Side-chain substitutions in a nanobody directed at arsenate reductase

The target was arsenate reductase (glutaredoxin) from Gammaproteobacteria, with the sequence: MKIYFNPNCSKCRHAVAQLDENGTEYEVVRYLEDPISPAEVSDLIDMLADPLEDLVRKDQHFRDLGLVASDYLTKEAVVSLLSTHPKLMQRPIIVRDGVAAIARTPEKVEELAS

The starting nanobody, numbered sequentially along its chain, was: EVQLVESGGGLVQAGESLRLSCAASGSLANANAAGWYRQPPGKQREGVAAILFGDLILYAESVKGRFAISKANAKNTVYLQMNSLRPEDTAVYYCKVLISSRPYWGQGTQVTVSS

Predicted starting complex, target first:
Amino acid sequence: MKIYFNPNCSKCRHAVAQLDENGTEYEVVRYLEDPISPAEVSDLIDMLADPLEDLVRKDQHFRDLGLVASDYLTKEAVVSLLSTHPKLMQRPIIVRDGVAAIARTPEKVEELAS
Amino acid sequence: EVQLVESGGGLVQAGESLRLSCAASGSLANANAAGWYRQPPGKQREGVAAILFGDLILYAESVKGRFAISKANAKNTVYLQMNSLRPEDTAVYYCKVLISSRPYWGQGTQVTVSS
């Protein structure tokens, strides 16, 4: 099991604390420190159980770059965006058994880890 | 190459039920995931229900207790039973499966719930 992790994200820190408490084995992917390739983003999207649109954070950073949400509805557009602006990737992401899922609640983390 | 065909959509009144079917052209026995997604008018697509890892069932909070997902491997079909339908459930519903970690999507079926 892998978790795509940002140490500055409280939901990421809570997710790993929950996995540790449950004795779950996992690998941490620090995608902001060790950038992931366009091919890795493409593979992540292919495995994604969530809608593609949810993978892109539409936060203040997104708006400061002048981006428009309707431009990021295709795999190719999202690969291009997240390869160059990895801070815009939604997190944490749990990858297990060929499925990737966004896990932003304790309940979702528990369900994916079981 | 797997093709998915959704059926069972239509126009119904609030409180009624529909059953959506998603027929696959290939085996679903070893699918990593199978799920239903919907796109309400003028809104982004959202997840509705999924079967992950063959046995973990997840629902969107808005449909818990009203909708039920199931998979019949003998028929290569994924179902969504939708009970107690509300106008807010109006959307195009899409089936998706992951086979060997590759996504396959249906074309969508319209569900319209009138008050």

All structures and effects on binding were predicted by computation, and none was measured by experiment.

Carrying F53M/L56R/L98M/S101K, the binder was predicted to interact with the target far more weakly than the starting design did. Originally, F53 in CDR2 lay against target R96, D97, V99 and L112, and L56 against target E111 and L112. In CDR3, L98 and S101 both met target M47, and S101 hydrogen bonded to the backbone of target G98. The new design could not be placed reliably, so the loss could not be traced to one substitution. The starting sequence remained the working design.

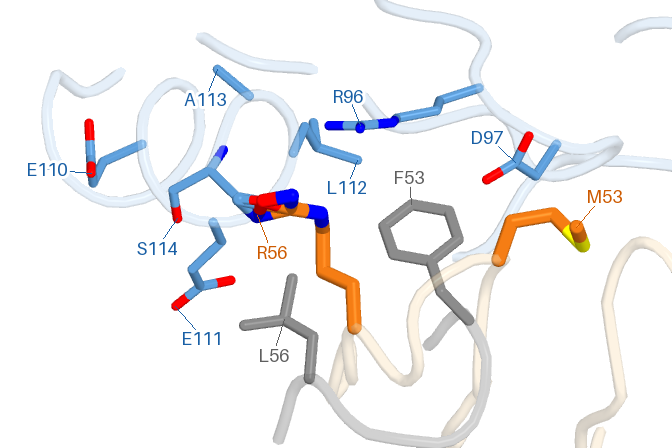
L56R and F53M near target R96, D97, E111, L112 and S114, with old side chains in gray, new ones in orange and target residues in blue. Here and below, any dashes link polar atoms that lie close in one sampled model; some don't hold up in repeat predictions, and the text doesn't count them.

For F53E/L56W/L98K/S101V, predicted binding was greatly weakened relative to the working design, and the binding geometry was again uncertain. Glutamate brought a negative charge near target D97, while lysine replaced a leucine that had covered the nonpolar side chain of target M47. Either could have been costly, as could the bulky tryptophan.

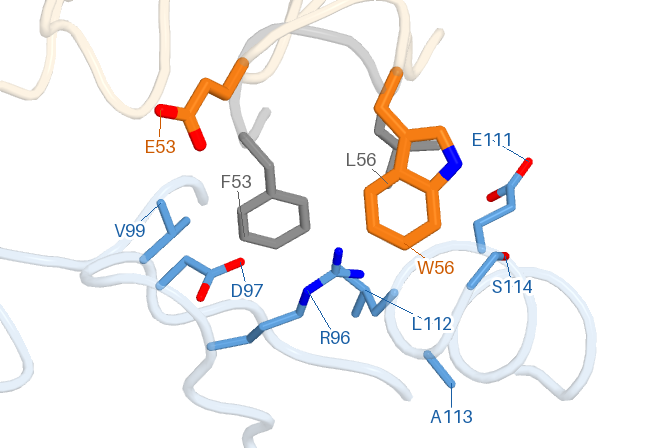
L56W and F53E laid onto the earlier design's pose, beside target R96, D97, V99, E111 and L112.

Computed affinity following L52F/F53T/L56K/S101N turned out much lower, with no dependable model of the complex. Binder L52 had rested against target A49 and V99. Enlarging it while shrinking its neighbor F53 to threonine may have spoiled the fit of CDR2, although the lysine and asparagine could also have contributed.

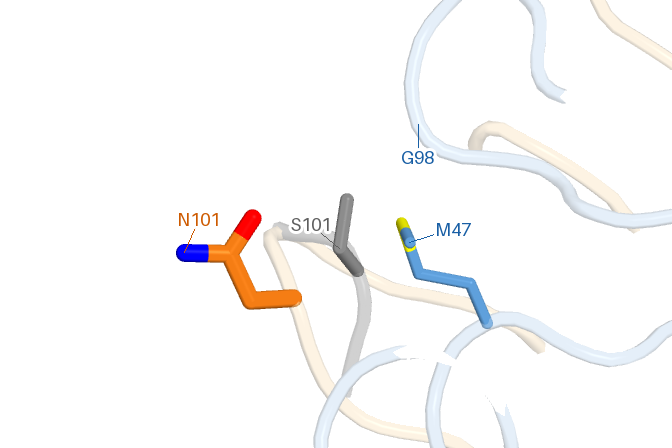
S101N laid onto the earlier design's pose, near target M47 and G98.

With F53W/L98S, the modelled interaction was far weaker than that of the working design, and its arrangement was uncertain. Tryptophan kept position 53 aromatic but needed more room among target R96, D97, V99 and L112. Serine offered little of the nonpolar surface that binder L98 had presented to target M47. The two effects could not be separated.

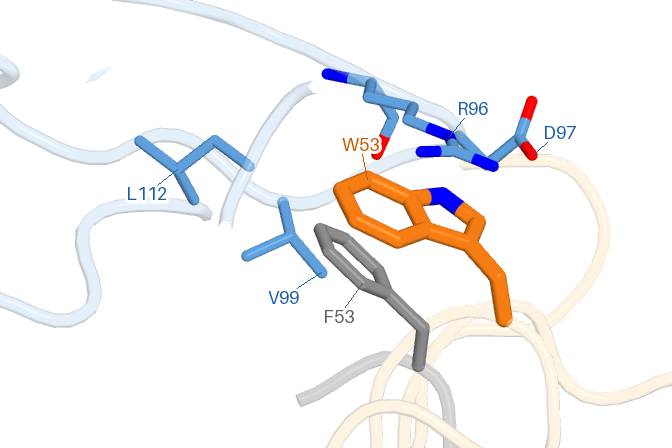
F53W among target R96, D97, V99 and L112.

The single substitution L56R improved predicted binding relative to the working design. Leucine had made only packing contacts, with target E111 and L112. Arginine stayed against E111 and added hydrogen bonds to the backbone of that residue and to target S114, including its backbone. A long side chain tipped with hydrogen-bond donors appeared to suit the exposed oxygens at the end of the target's helix, enough to outweigh the nearby positive charge of target R96. L56R was carried forward. Its presence in the first design showed how a useful substitution could be hidden by its companions.

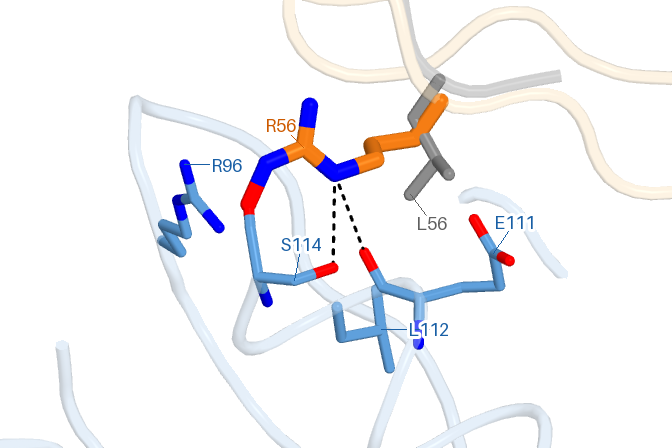
L56R beside target R96, E111, L112 and S114.

Affinity following F53Y was predicted to be much lower. Phenylalanine had fitted against target R96, D97, V99 and L112, and adding just a hydroxyl left the binder without a well-defined position. The contacts did not explain why. A buried hydroxyl generally needs both space and a hydrogen-bond partner, which this version of the loop may not have provided.

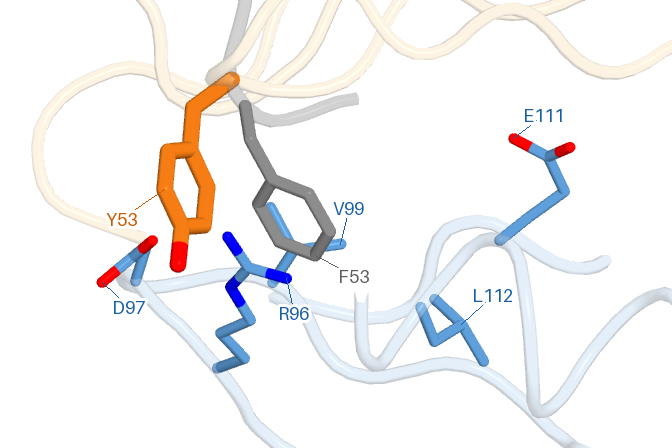
F53Y laid onto the earlier design's pose, near target R96, D97, V99, E111 and L112.

Carrying R56L/P103A, the binder formed a far weaker predicted interaction than the working design. Restoring leucine removed the side chain that hydrogen bonded to target E111 and S114, and alanine replaced the CDR3 proline that lay against target D46. No reliable complex emerged. Since this sequence differed from the starting design only by P103A, the proline probably mattered in its own right.

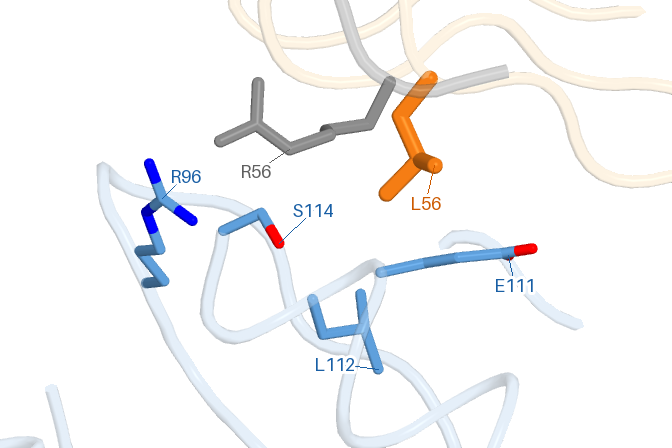
R56L near target R96, E111, L112 and S114.

For F53I/S101T, computed binding fell sharply relative to the working design, and the binder's placement was unresolved. Isoleucine was still hydrophobic but lacked the flat ring that had spread across target R96, D97, V99 and L112. Threonine added a branch where serine met target M47. Neither substitution was isolated.

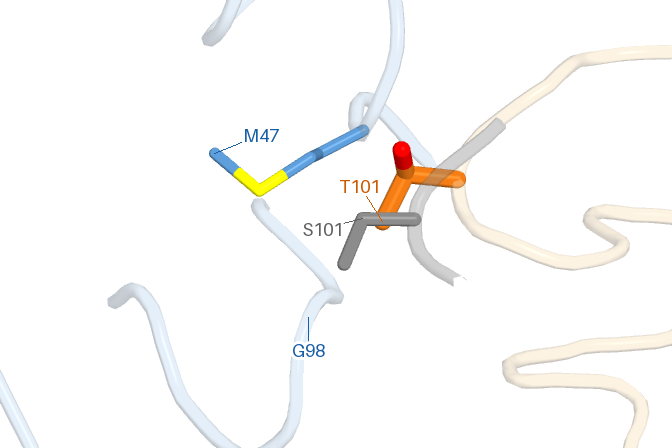
S101T near target M47 and G98.

Predicted affinity following F53G/I57V/L58R/P103D was much lower, and the model gave no trustworthy contacts. Glycine removed the ring at position 53, and aspartate put a negative charge where proline had met target D46. Arginine replaced binder L58, which had lain against target K108 and E111, and so faced a like charge as well as an opposite one. Binder I57 had only grazed target E111, making I57V the least likely cause.

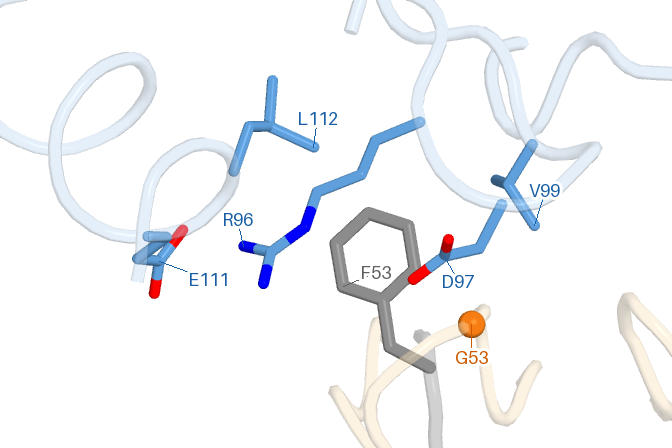
F53G near target R96, D97, V99, E111 and L112.

With I57K/P103G, the modelled interaction was far weaker than that of the working design, although the complex could still be interpreted. Lysine, like isoleucine, scarcely reached target E111, while glycine gave up most of the proline's contact with target D46. Elsewhere, binder N32 lost contact with target G98. Binder Y37 and L52 gained contacts with target D50 and L112, respectively, and binder K64 formed a salt bridge with target E107, but these did not compensate. Exchanging rigid proline for flexible glycine plausibly loosened CDR3.

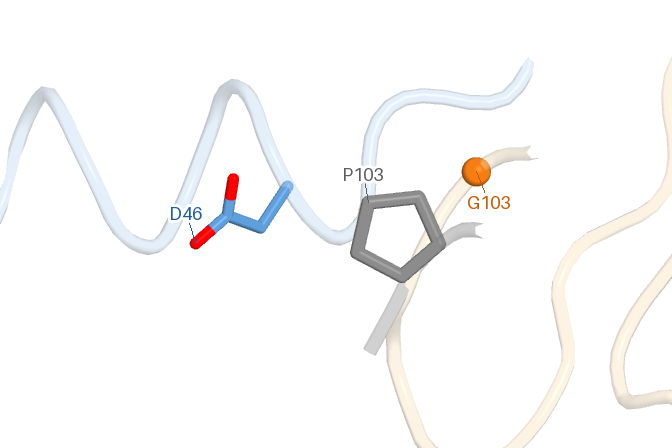
P103G beside target D46.

The pair L98I/S101K strengthened predicted binding relative to the working design. Isoleucine preserved the nonpolar contact with target M47. Lysine lay against both target M47 and G98, whereas serine in the working design met only M47. The gain may have come from the long hydrocarbon portion of lysine covering more surface, since no new salt bridge appeared, though isoleucine could have shared in it. Both substitutions joined L56R in the working design.

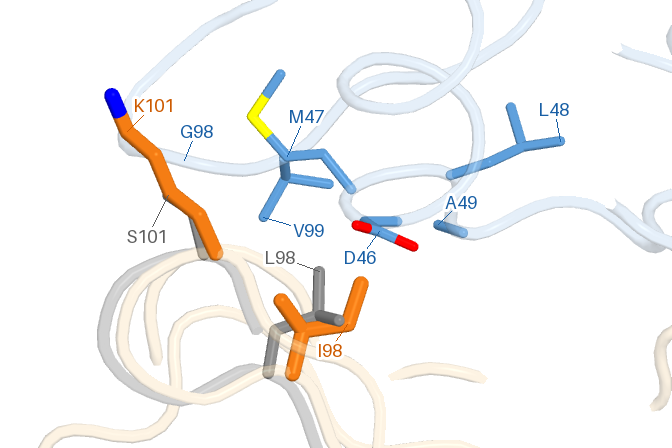
L98I and S101K near target D46, M47, L48, A49, G98 and V99.

Computed affinity following F53R/K101M turned out much lower, and the binder could not be positioned with confidence. Arginine replaced the ring beside target V99 and L112 with a positive charge, close to target R96 and binder R56. Methionine kept a long side chain where lysine had met target M47 and G98, but removed its charge. Crowding of like charges was a plausible cause, though an unproven one.

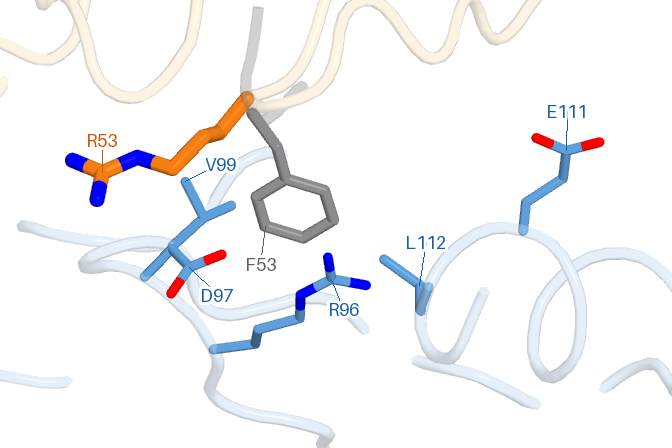
F53R laid onto the earlier design's pose, near target R96, D97, V99, E111 and L112.

Carrying R56Y/K96L/K101N/P103K, the binder was expected to interact far more weakly than the working design, and no dependable complex was obtained. Binder R56 had hydrogen bonded to target S114, and binder K96 in CDR3 to the backbone of target L48, a bond that a leucine side chain could not make. The contacts of binder K101 with target M47 and G98, and of binder P103 with target D46, were put at risk at the same time.

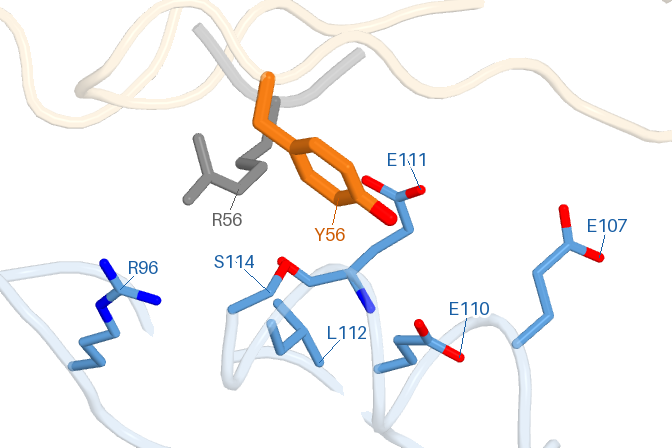
R56Y laid onto the earlier design's pose, near target R96, E111, L112 and S114.

For R56L/K101S, predicted binding was greatly weakened relative to the working design. Leucine returned to its place against target E111 and L112, without the hydrogen bonds to S114, and serine kept target M47 but lost G98. This left the starting sequence with only L98I added, so the isoleucine alone could not sustain the earlier gains.

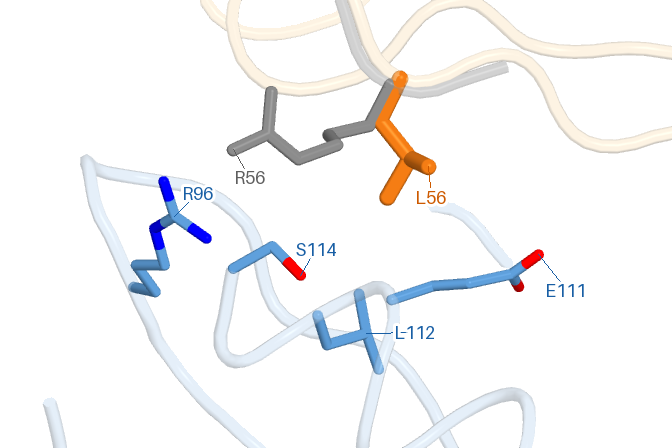
R56L beside target R96, E111, L112 and S114.

Modelled affinity following K96M/I98K/K101L/P103R was much lower, with the geometry left in doubt. Methionine could not replace the hydrogen bond from binder K96 to the backbone of target L48. The residues facing target M47 exchanged charged and nonpolar character, and arginine displaced the proline beside target D46. Any attraction between that arginine and D46 was evidently too little to rescue the remodelled CDR3.

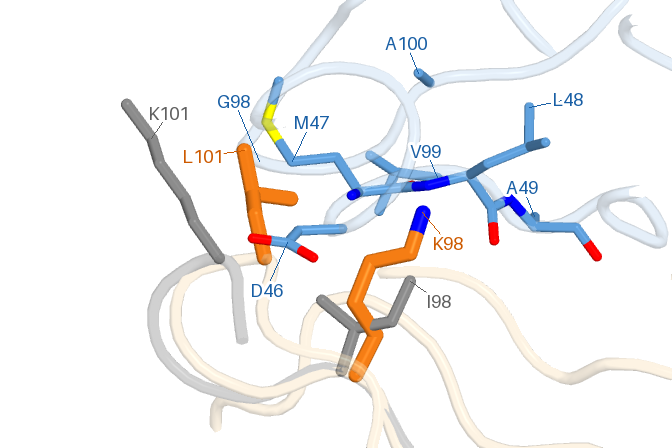
K101L and I98K laid onto the earlier design's pose, near target D46, M47, L48, A49 and G98.

With L52I/F53Y/G54R/I57T, the binder formed a stronger predicted interaction than the working design. Binder L52 had only brushed target A49, V99 and L112, whereas isoleucine settled against L112. Tyrosine kept the ring's contacts with target R96, D97, V99 and L112 and added a hydrogen bond to the L112 backbone. Glycine 54 had made no lasting contact, but arginine lay against target S114 and hydrogen bonded to its backbone, despite the nearby target R96. Binder R56 gave up its own bond to that backbone, while gaining a salt bridge with target E111 and resting against S114. Threonine 57, like isoleucine, hardly met E111.

All four substitutions were carried forward, and none could be credited alone. F53Y by itself had been strongly unfavorable in an earlier background, which suggested that the surrounding changes allowed the hydroxyl to find its partner.

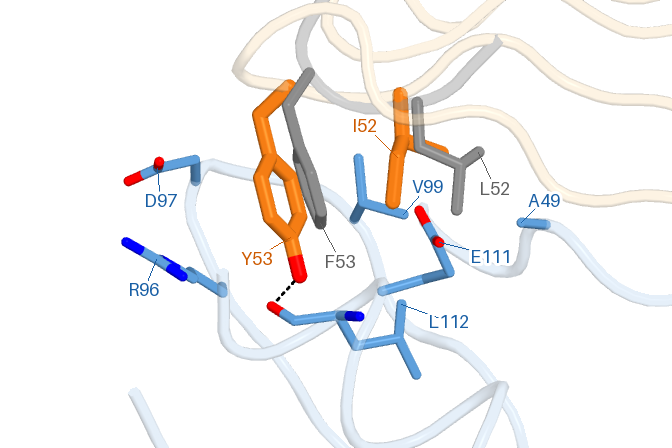
F53Y and L52I near target A49, R96, D97, V99, E111 and L112.

The substitution T57K left predicted binding essentially unchanged, and the working design kept its threonine. Both side chains only skimmed target E111, and lysine formed no salt bridge with it. This tolerance suggested that P103G had caused the loss in I57K/P103G, although the backgrounds differed.

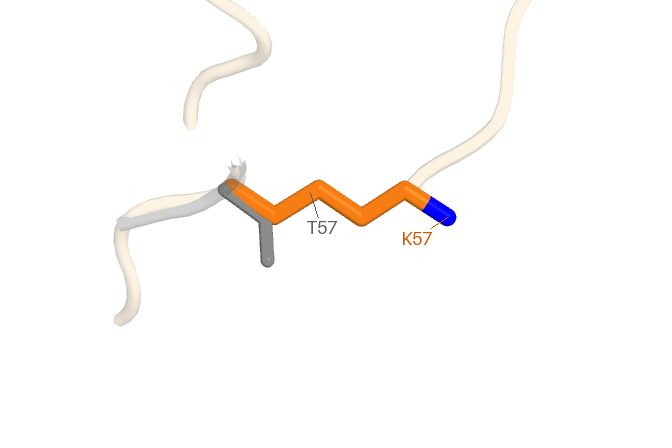
T57K, with no target residue close enough to be drawn.

The best design overall carried L52I/F53Y/G54R/L56R/I57T/L98I/S101K. Its interface was modelled with confidence, and its predicted binding was far stronger than that of the starting design. Its sequence was: EVQLVESGGGLVQAGESLRLSCAASGSLANANAAGWYRQPPGKQREGVAAIIYRDRTLYAESVKGRFAISKANAKNTVYLQMNSLRPEDTAVYYCKVIISKRPYWGQGTQVTVSS

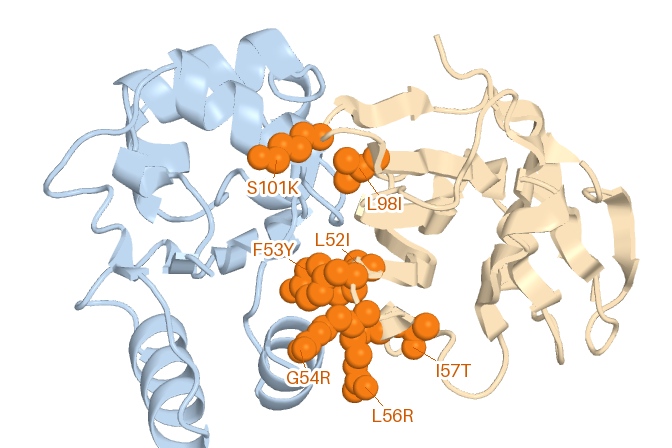
The final complex, with the target in pale blue, the binder in pale orange and side chains that differ from the start as orange spheres.

The predictions favored a CDR2 that combined nonpolar packing with hydrogen bonds to the end of the target's chain. Binder position 53 was best served by a six-membered aromatic ring against target R96, D97, V99 and L112, with tyrosine favored only alongside other substitutions. Arginine at 56, reaching target E111 and S114, had the clearest individual support, and arginine at 54 added contact with S114. Aliphatic residues at 52 and 58 covered target L112 and the K108 and E111 pair, respectively, while position 57 accepted different side chains.

In CDR3, the predictions favored lysine at 96 for the backbone of target L48, an aliphatic residue at 98 for target M47, lysine at 101 across target M47 and G98, and proline at 103 against target D46. Binder N32 and Y37 hydrogen bonded to the backbones of target D97 and A49, and binder Q44 lay against target E53, but these were never varied. The changes to avoid were loss of the ring at 53, the arginine at 56 or the proline at 103, and polar replacements at 98, bearing in mind that most of this evidence came from designs with several substitutions at once.